Changing a nanobody against a PqqD family chaperone

The target is the HPr-rel-A system PqqD family peptide chaperone from a Bacteroidales bacterium.

Target sequence: MKVNQSIAISENGFIFNPITGDTFTLNDSGFQILTMLKSGKSQDEIKDKLLSEYEVDELVLERYLQDFISDLKRNNLLLEE

Starting nanobody, numbered sequentially along the chain: QVQLQESGGGLVQAGGSLRLSCAASGRTSGVRTVGWFRQAPGKEREFVAAINLVDGSSYDADSVKGRFAISRDNAKNTVYLQMNSLKPEDTAVYYCAASDLLIGSLTERNYDYWGQGTQVTVSS

Structure prediction before any mutation:
Amino acid sequence: MKVNQSIAISENGFIFNPITGDTFTLNDSGFQILTMLKSGKSQDEIKDKLLSEYEVDELVLERYLQDFISDLKRNNLLLEE
Amino acid sequence: QVQLQESGGGLVQAGGSLRLSCAASGRTSGVRTVGWFRQAPGKEREFVAAINLVDGSSYDADSVKGRFAISRDNAKNTVYLQMNSLKPEDTAVYYCAASDLLIGSLTERNYDYWGQGTQVTVSS
Repeated sequence: MKVNQSIAISENGFIFNPITGDTFTLNDSGFQILTMLKSGKSQDEIKDKLLSEYEVDELVLERYLQDFISDLKRNNLLLEE
Repeated sequence: QVQLQESGGGLVQAGGSLRLSCAASGRTSGVRTVGWFRQAPGKEREFVAAINLVDGSSYDADSVKGRFAISRDNAKNTVYLQMNSLKPEDTAVYYCAASDLLIGSLTERNYDYWGQGTQVTVSS
């Protein structure tokens, strides 16, 4: 899976998809996840990194990450290859 | 199967304040984002503010930044929009909307449930 190269990402955490016209905003953890996806990190690598930085149950984080990635795919921010 | 009901609209003088409420009922456990939109006569509906119910983060449109504040009371399944320093251009029907998305959306098509709207009229 690959971050859609057509989207615009601002330093403020705004995401604009010029194809759909959709605009989104990310919180700090969401921006961190997106950045790691852009750099080529796997979902497992992202999970491990977030577990090291946040006090959170692993199963809860895994579900959150799956839901977050699903949101990105549904909105054409993340593409399957 | 989420029902949203807005309240708190009305007539107010410029410079005044109103607090809108959005009460959610039904299967609210899947709701992760609540937003406020508004539509003035003859204009397209526009984004006002949104709040993430999971972590409490929020975002306001530039046109209302510093004047409006969105907040939540999870125990009451209610989201509030505090509107201060109101201007005649804030006159509109205000809608609350709900989404199952974790990412914040400023685009109305990403909201699945909508209230009926409440009129806010700001006189000069």

All structures and binding effects here are predictions from modelled interfaces, not measurements.

The starting nanobody is our reference, and the first design makes I103Y+S105E in CDR3. I103 nestles against the target's F24, L26, F68 and D71, while S105 rests on F24. Predicted affinity falls. The model cannot place this binder reliably. Extra bulk or added charge could be responsible, but the pair cannot be separated.

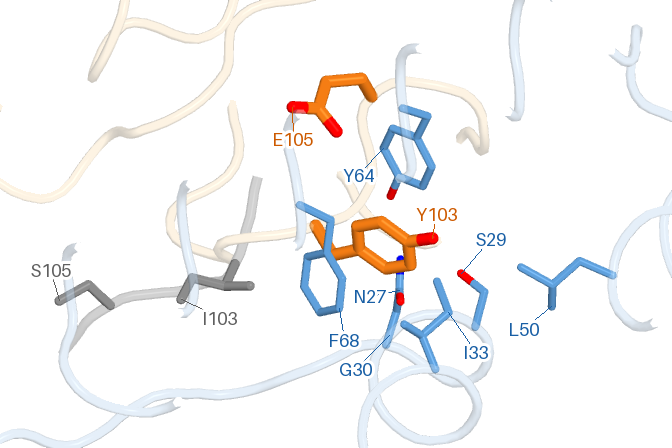
I103Y+S105E near target Y64 and F68, with old side chains gray, new ones orange and target residues blue. In every panel, a dashed line is a polar contact in that particular model; some don't hold up in repeat predictions, and the text doesn't count them.

I103E changes that same isoleucine alone. Scored against the target, it shows a predicted loss in affinity. No dependable pose emerges, plausibly because a carboxylate suits neither the hydrophobic patch nor the target's acidic D71.

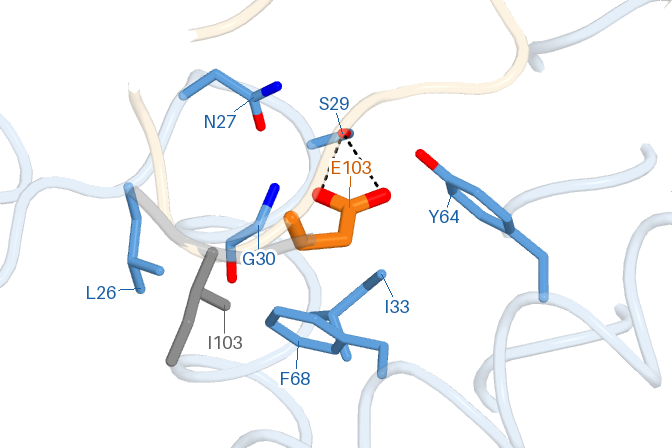
I103E with target L26, Y64 and F68.

L101I alters a CDR3 leucine that leans on the target's D71. Following it, the binder is expected to hold less tightly. Its placement becomes uncertain, and branching closer to the backbone may fit this loop poorly.

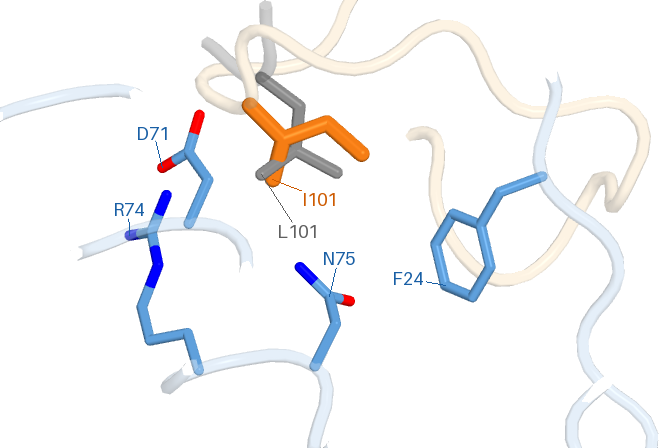
L101I with target F24, D71, R74 and N75.

R32Y replaces a CDR1 arginine that lies against the target's D67 and forms a salt bridge with it. The predicted call is worse. The model settles on no clear complex, and tyrosine has no positive charge to offer D67.

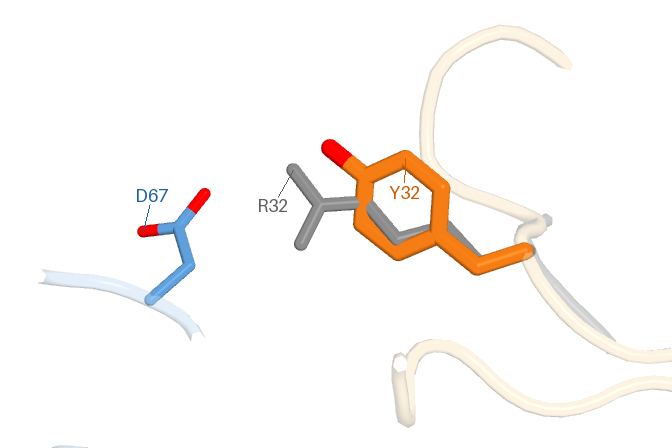
R32Y with target D67.

R32H puts histidine in place of the same D67 partner. Predicted affinity drops, again without a trustworthy pose. Histidine is shorter and mostly neutral, so both results suggest that arginine's charge and reach matter.

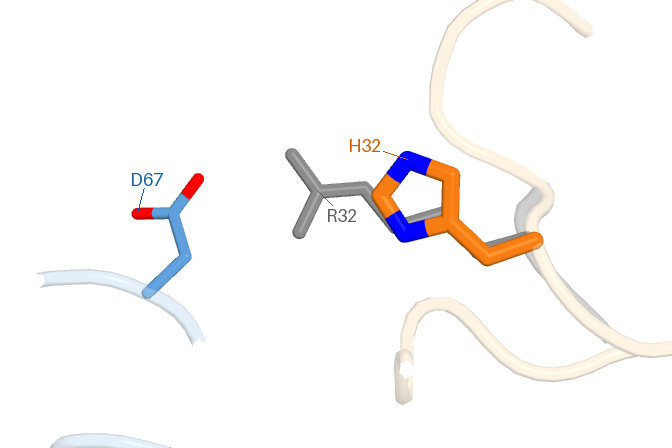
R32H with target D67.

S105H swaps the serine resting on the target's F24 for a ring. The result is a computed loss in affinity. The binding geometry is unresolved, though limited room is a possible explanation.

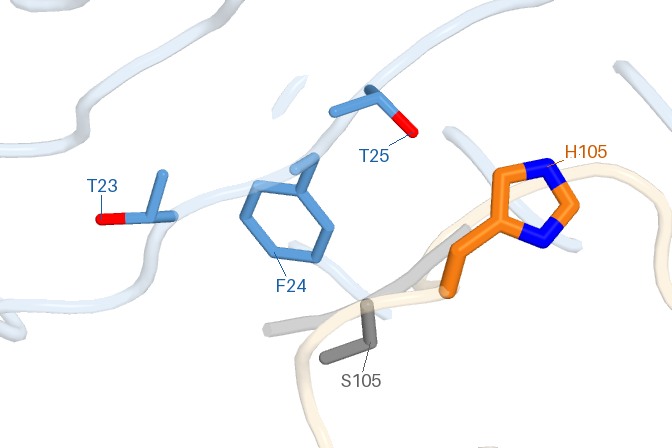
S105H with target T23, F24 and T25.

G104L+N110H changes two CDR3 positions. G104 makes a backbone hydrogen bond with the target's T25, and N110 only grazes D22, F24 and N75. This binder is predicted to bind far more tightly and becomes the reference. L104 keeps the backbone bond and adds side-chain contact with T25. H110 hydrogen-bonds to D22 and N75 and sits against D22 and F24. Both seem to fill underused space, though their shares of the gain are unknown.

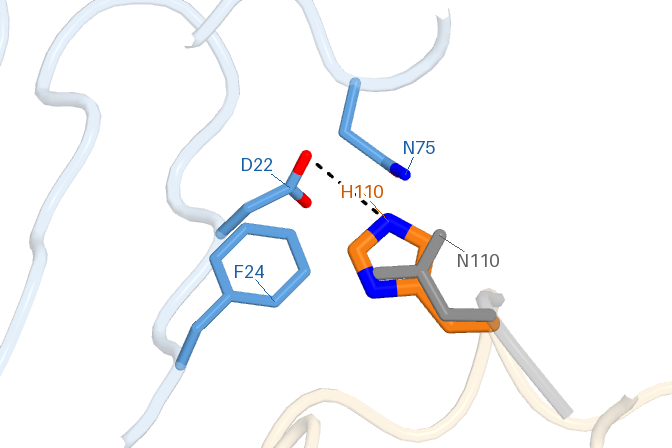
N110H with target D22, F24 and N75.

Next comes S57Q+L106N. S57 in CDR2 brushes the target's N27, while L106 in CDR3 covers F14, T23, F24 and T25 and bonds backbone to backbone with T23. The predicted call is far worse. No convincing complex forms in the model. Losing leucine's hydrophobic cover is a plausible cause, but Q57 may contribute.

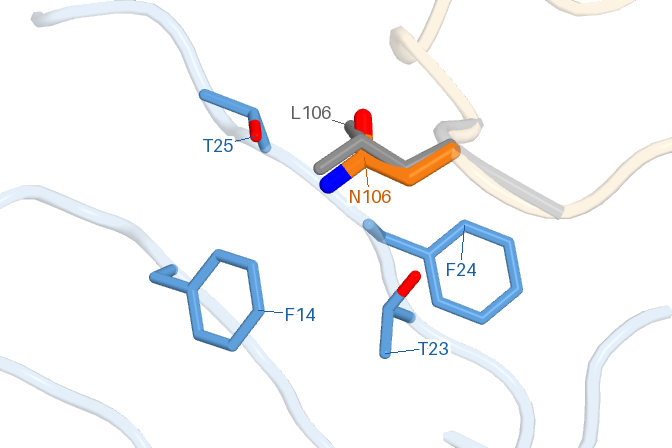
L106N with target F14, T23, F24 and T25.

D100E lengthens the CDR3 acid that forms a salt bridge with the target's R74. Predicted affinity goes down. E100 makes only faint contact with R74, suggesting that the bridge depends on length as well as charge.

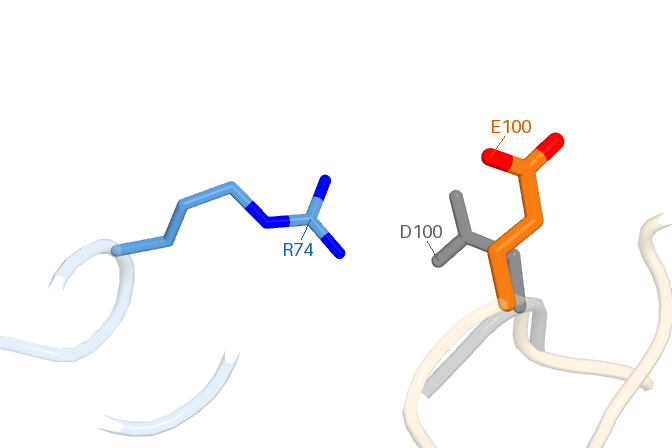
D100E with target R74.

In L101W+T107S, the leucine against the target's D71 changes along with a CDR3 threonine that touches D22 and hydrogen-bonds to the T23 backbone. The design shows a large predicted loss in affinity. Its pose is unreliable. Tryptophan may be too bulky, although the serine's effect is not isolated.

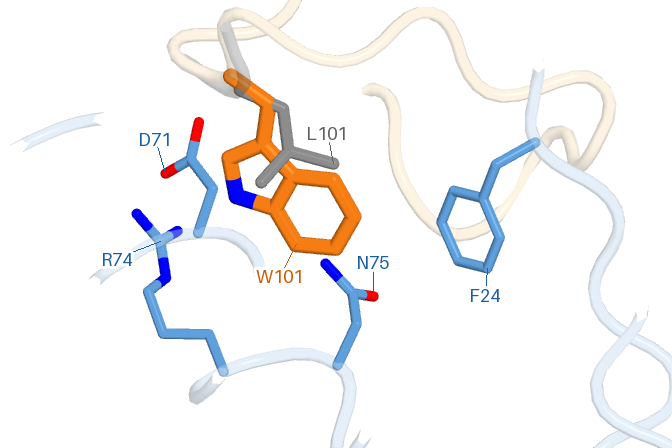
L101W with target F24, D71, R74 and N75.

T107N changes only that threonine beside the target's D22 and T23. The binder is now expected to bind more tightly, and it becomes the reference. N107 keeps both interactions, and the binder's S57 gains contact with the target's N27. A subtle shift in seating may help, but the local contacts do not explain the gain.

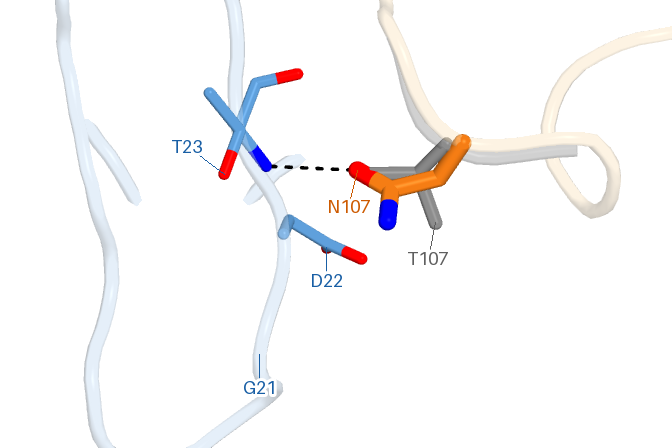
T107N with target G21, D22 and T23.

N52S shortens a CDR2 residue with no consistent target contact. The predicted call is about the same, so the reference stays. S52 also stays clear of the target. Elsewhere, the binder's R32 gains contact with D67 and I103 gains a backbone hydrogen bond to D71, without evident benefit.

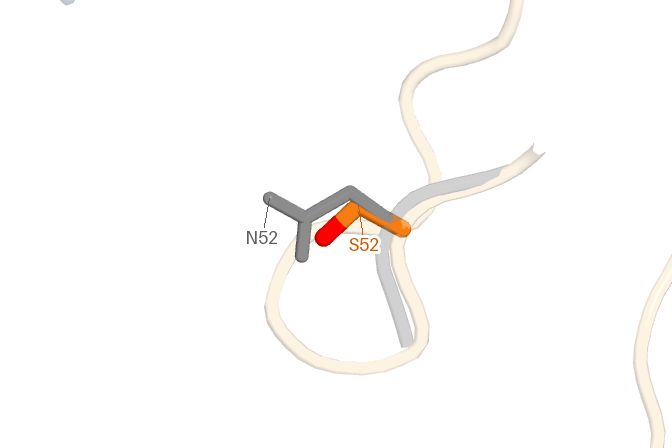
N52S, with no target residue close enough to draw.

D100L+L104V replaces the acid paired with the target's R74 and trims the leucine on T25. Predicted affinity falls sharply. V104 keeps both interactions with T25, but L100 has no lasting target contact, and the binder's S57 loses its contact with N27. The missing salt bridge is the likelier cause, consistent with D100E, though valine may share the blame.

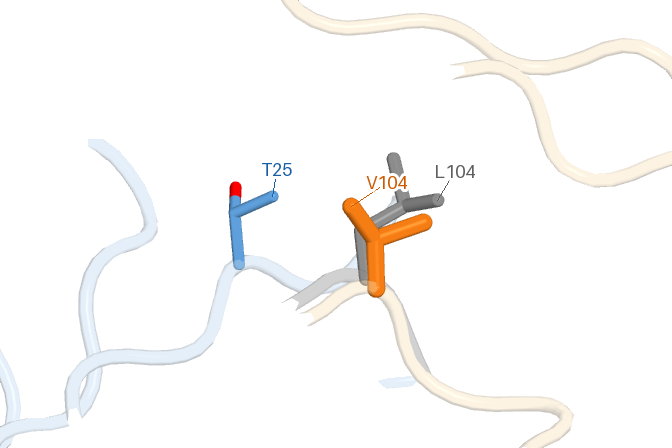
L104V with target T25.

N107R replaces the asparagine that touches the target's D22 and bonds to the T23 backbone. The result is a predicted loss in affinity. R107 still touches D22, but hydrogen-bonds to the G21 backbone instead. The T23 bond, which threonine and asparagine both make, seems more useful than another positive charge here.

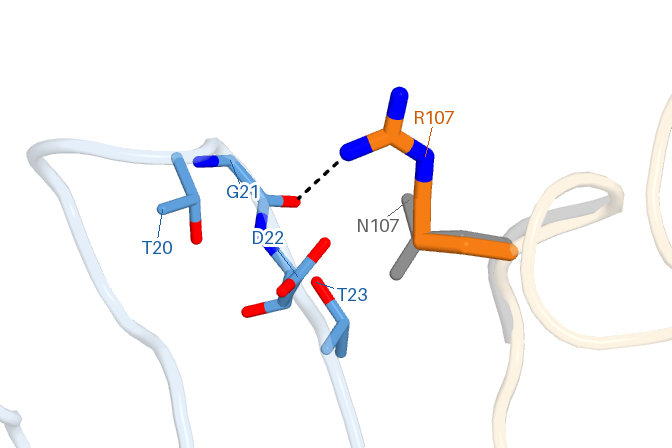
N107R with target T20, G21, D22 and T23.

T33S removes a methyl group from a CDR1 residue with no regular target contact. Following it, the binder is predicted to bind more tightly, making this the reference. S33 is no more engaged, but the binder's D100 and I103 gain backbone hydrogen bonds to the target's R74 and D71. The effect is probably indirect, perhaps letting CDR3 settle better. N52S also produced the I103 bond, so that bond alone is an unlikely explanation.

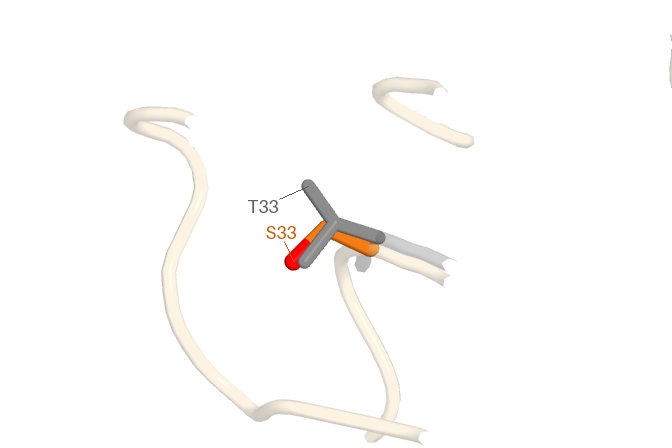
T33S, with no target residue near enough to show.

S105W puts the largest side chain where serine meets the target's F24. The predicted call is far worse. W105 reaches D22, F24, N75 and L77, and the binder's L106 gains contact with F24. However, H110 loses its contact with F24, and D100 loses its backbone bond to R74. The ring appears to win contacts by displacing its neighbours.

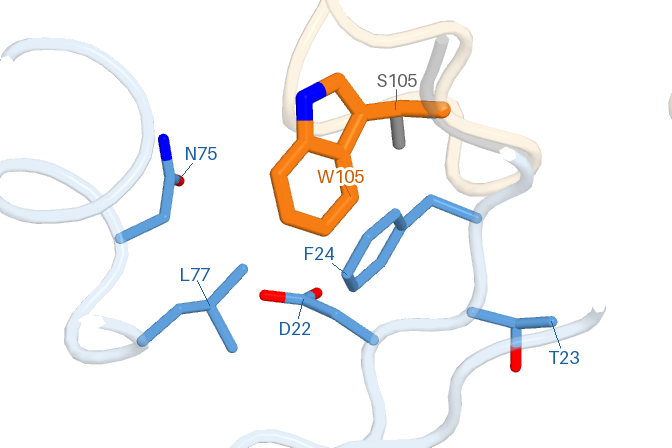
S105W with target D22, F24, N75 and L77.

L102P changes a CDR3 leucine that lies against the target's Y64 and D67 and makes a backbone hydrogen bond to D71. Predicted affinity drops steeply. The model finds no secure placement. Proline lacks a backbone NH and restricts the loop, so it probably disturbs both the bond and the fit.

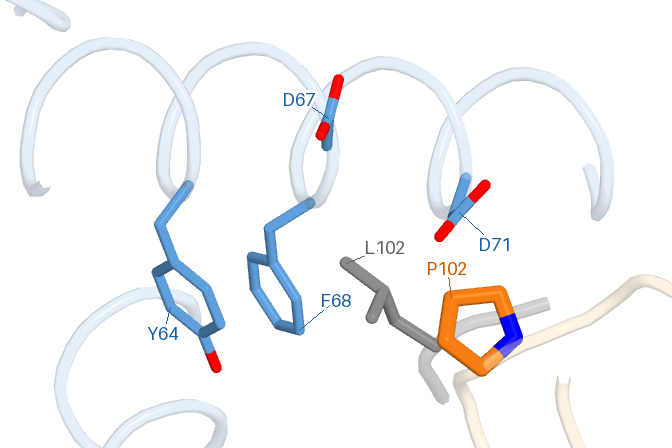
L102P with target Y64, D67, F68 and D71.

S105F replaces the serine on the target's F24 with phenylalanine. This design shows a large computed loss in affinity. F105 touches D22, F24 and N75, and the binder's L102 gains contact with F68. But D100 and I103 lose their backbone bonds to R74 and D71, and L104 loses its side-chain contact with T25. As with histidine and tryptophan, a ring here seems to crowd the loop.

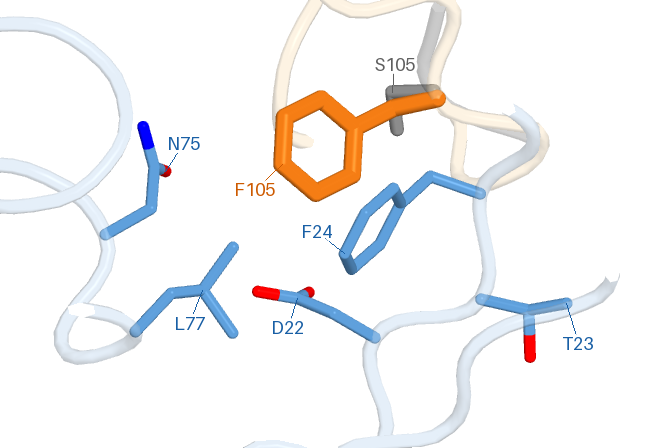
S105F with target D22, F24, N75 and L77.

The best design overall carries T33S+G104L+T107N+N110H. It has a confidently modelled interface and is predicted to bind far more tightly than the start.

Final sequence: QVQLQESGGGLVQAGGSLRLSCAASGRTSGVRSVGWFRQAPGKEREFVAAINLVDGSSYDADSVKGRFAISRDNAKNTVYLQMNSLKPEDTAVYYCAASDLLILSLNERHYDYWGQGTQVTVSS

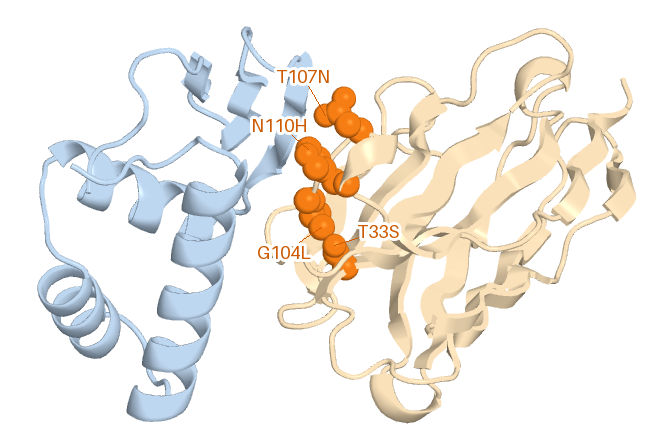
The final complex, with the target pale blue, the binder pale orange and the changed side chains as orange spheres.

For this target, the predictions favor a CDR3 that pairs its backbone with the target's strand at T23 and T25, through binder positions 106 and 104, while laying aliphatic side chains on the nearby strand and helix. That means keeping L101, L102, I103 and L106, with I103 facing the target's F24, L26 and F68. The binder's L104 and H110 are favored as a pair, covering T25 and reaching D22, F24 and N75.

Around that core, the predictions favor well-placed charges: binder R32 for the target's D67 and D100 for R74. The binder's R109 also pairs with D22, though it is never varied. Position 107 does best with a compact polar residue such as asparagine that bonds to the T23 backbone, and serine is favored at 105 and, away from the interface, at 33. The changes to avoid are rings at 105, an acid at 103, proline at 102, isoleucine at 101, arginine at 107 and substitutions that give up the salt bridges at 32 or 100.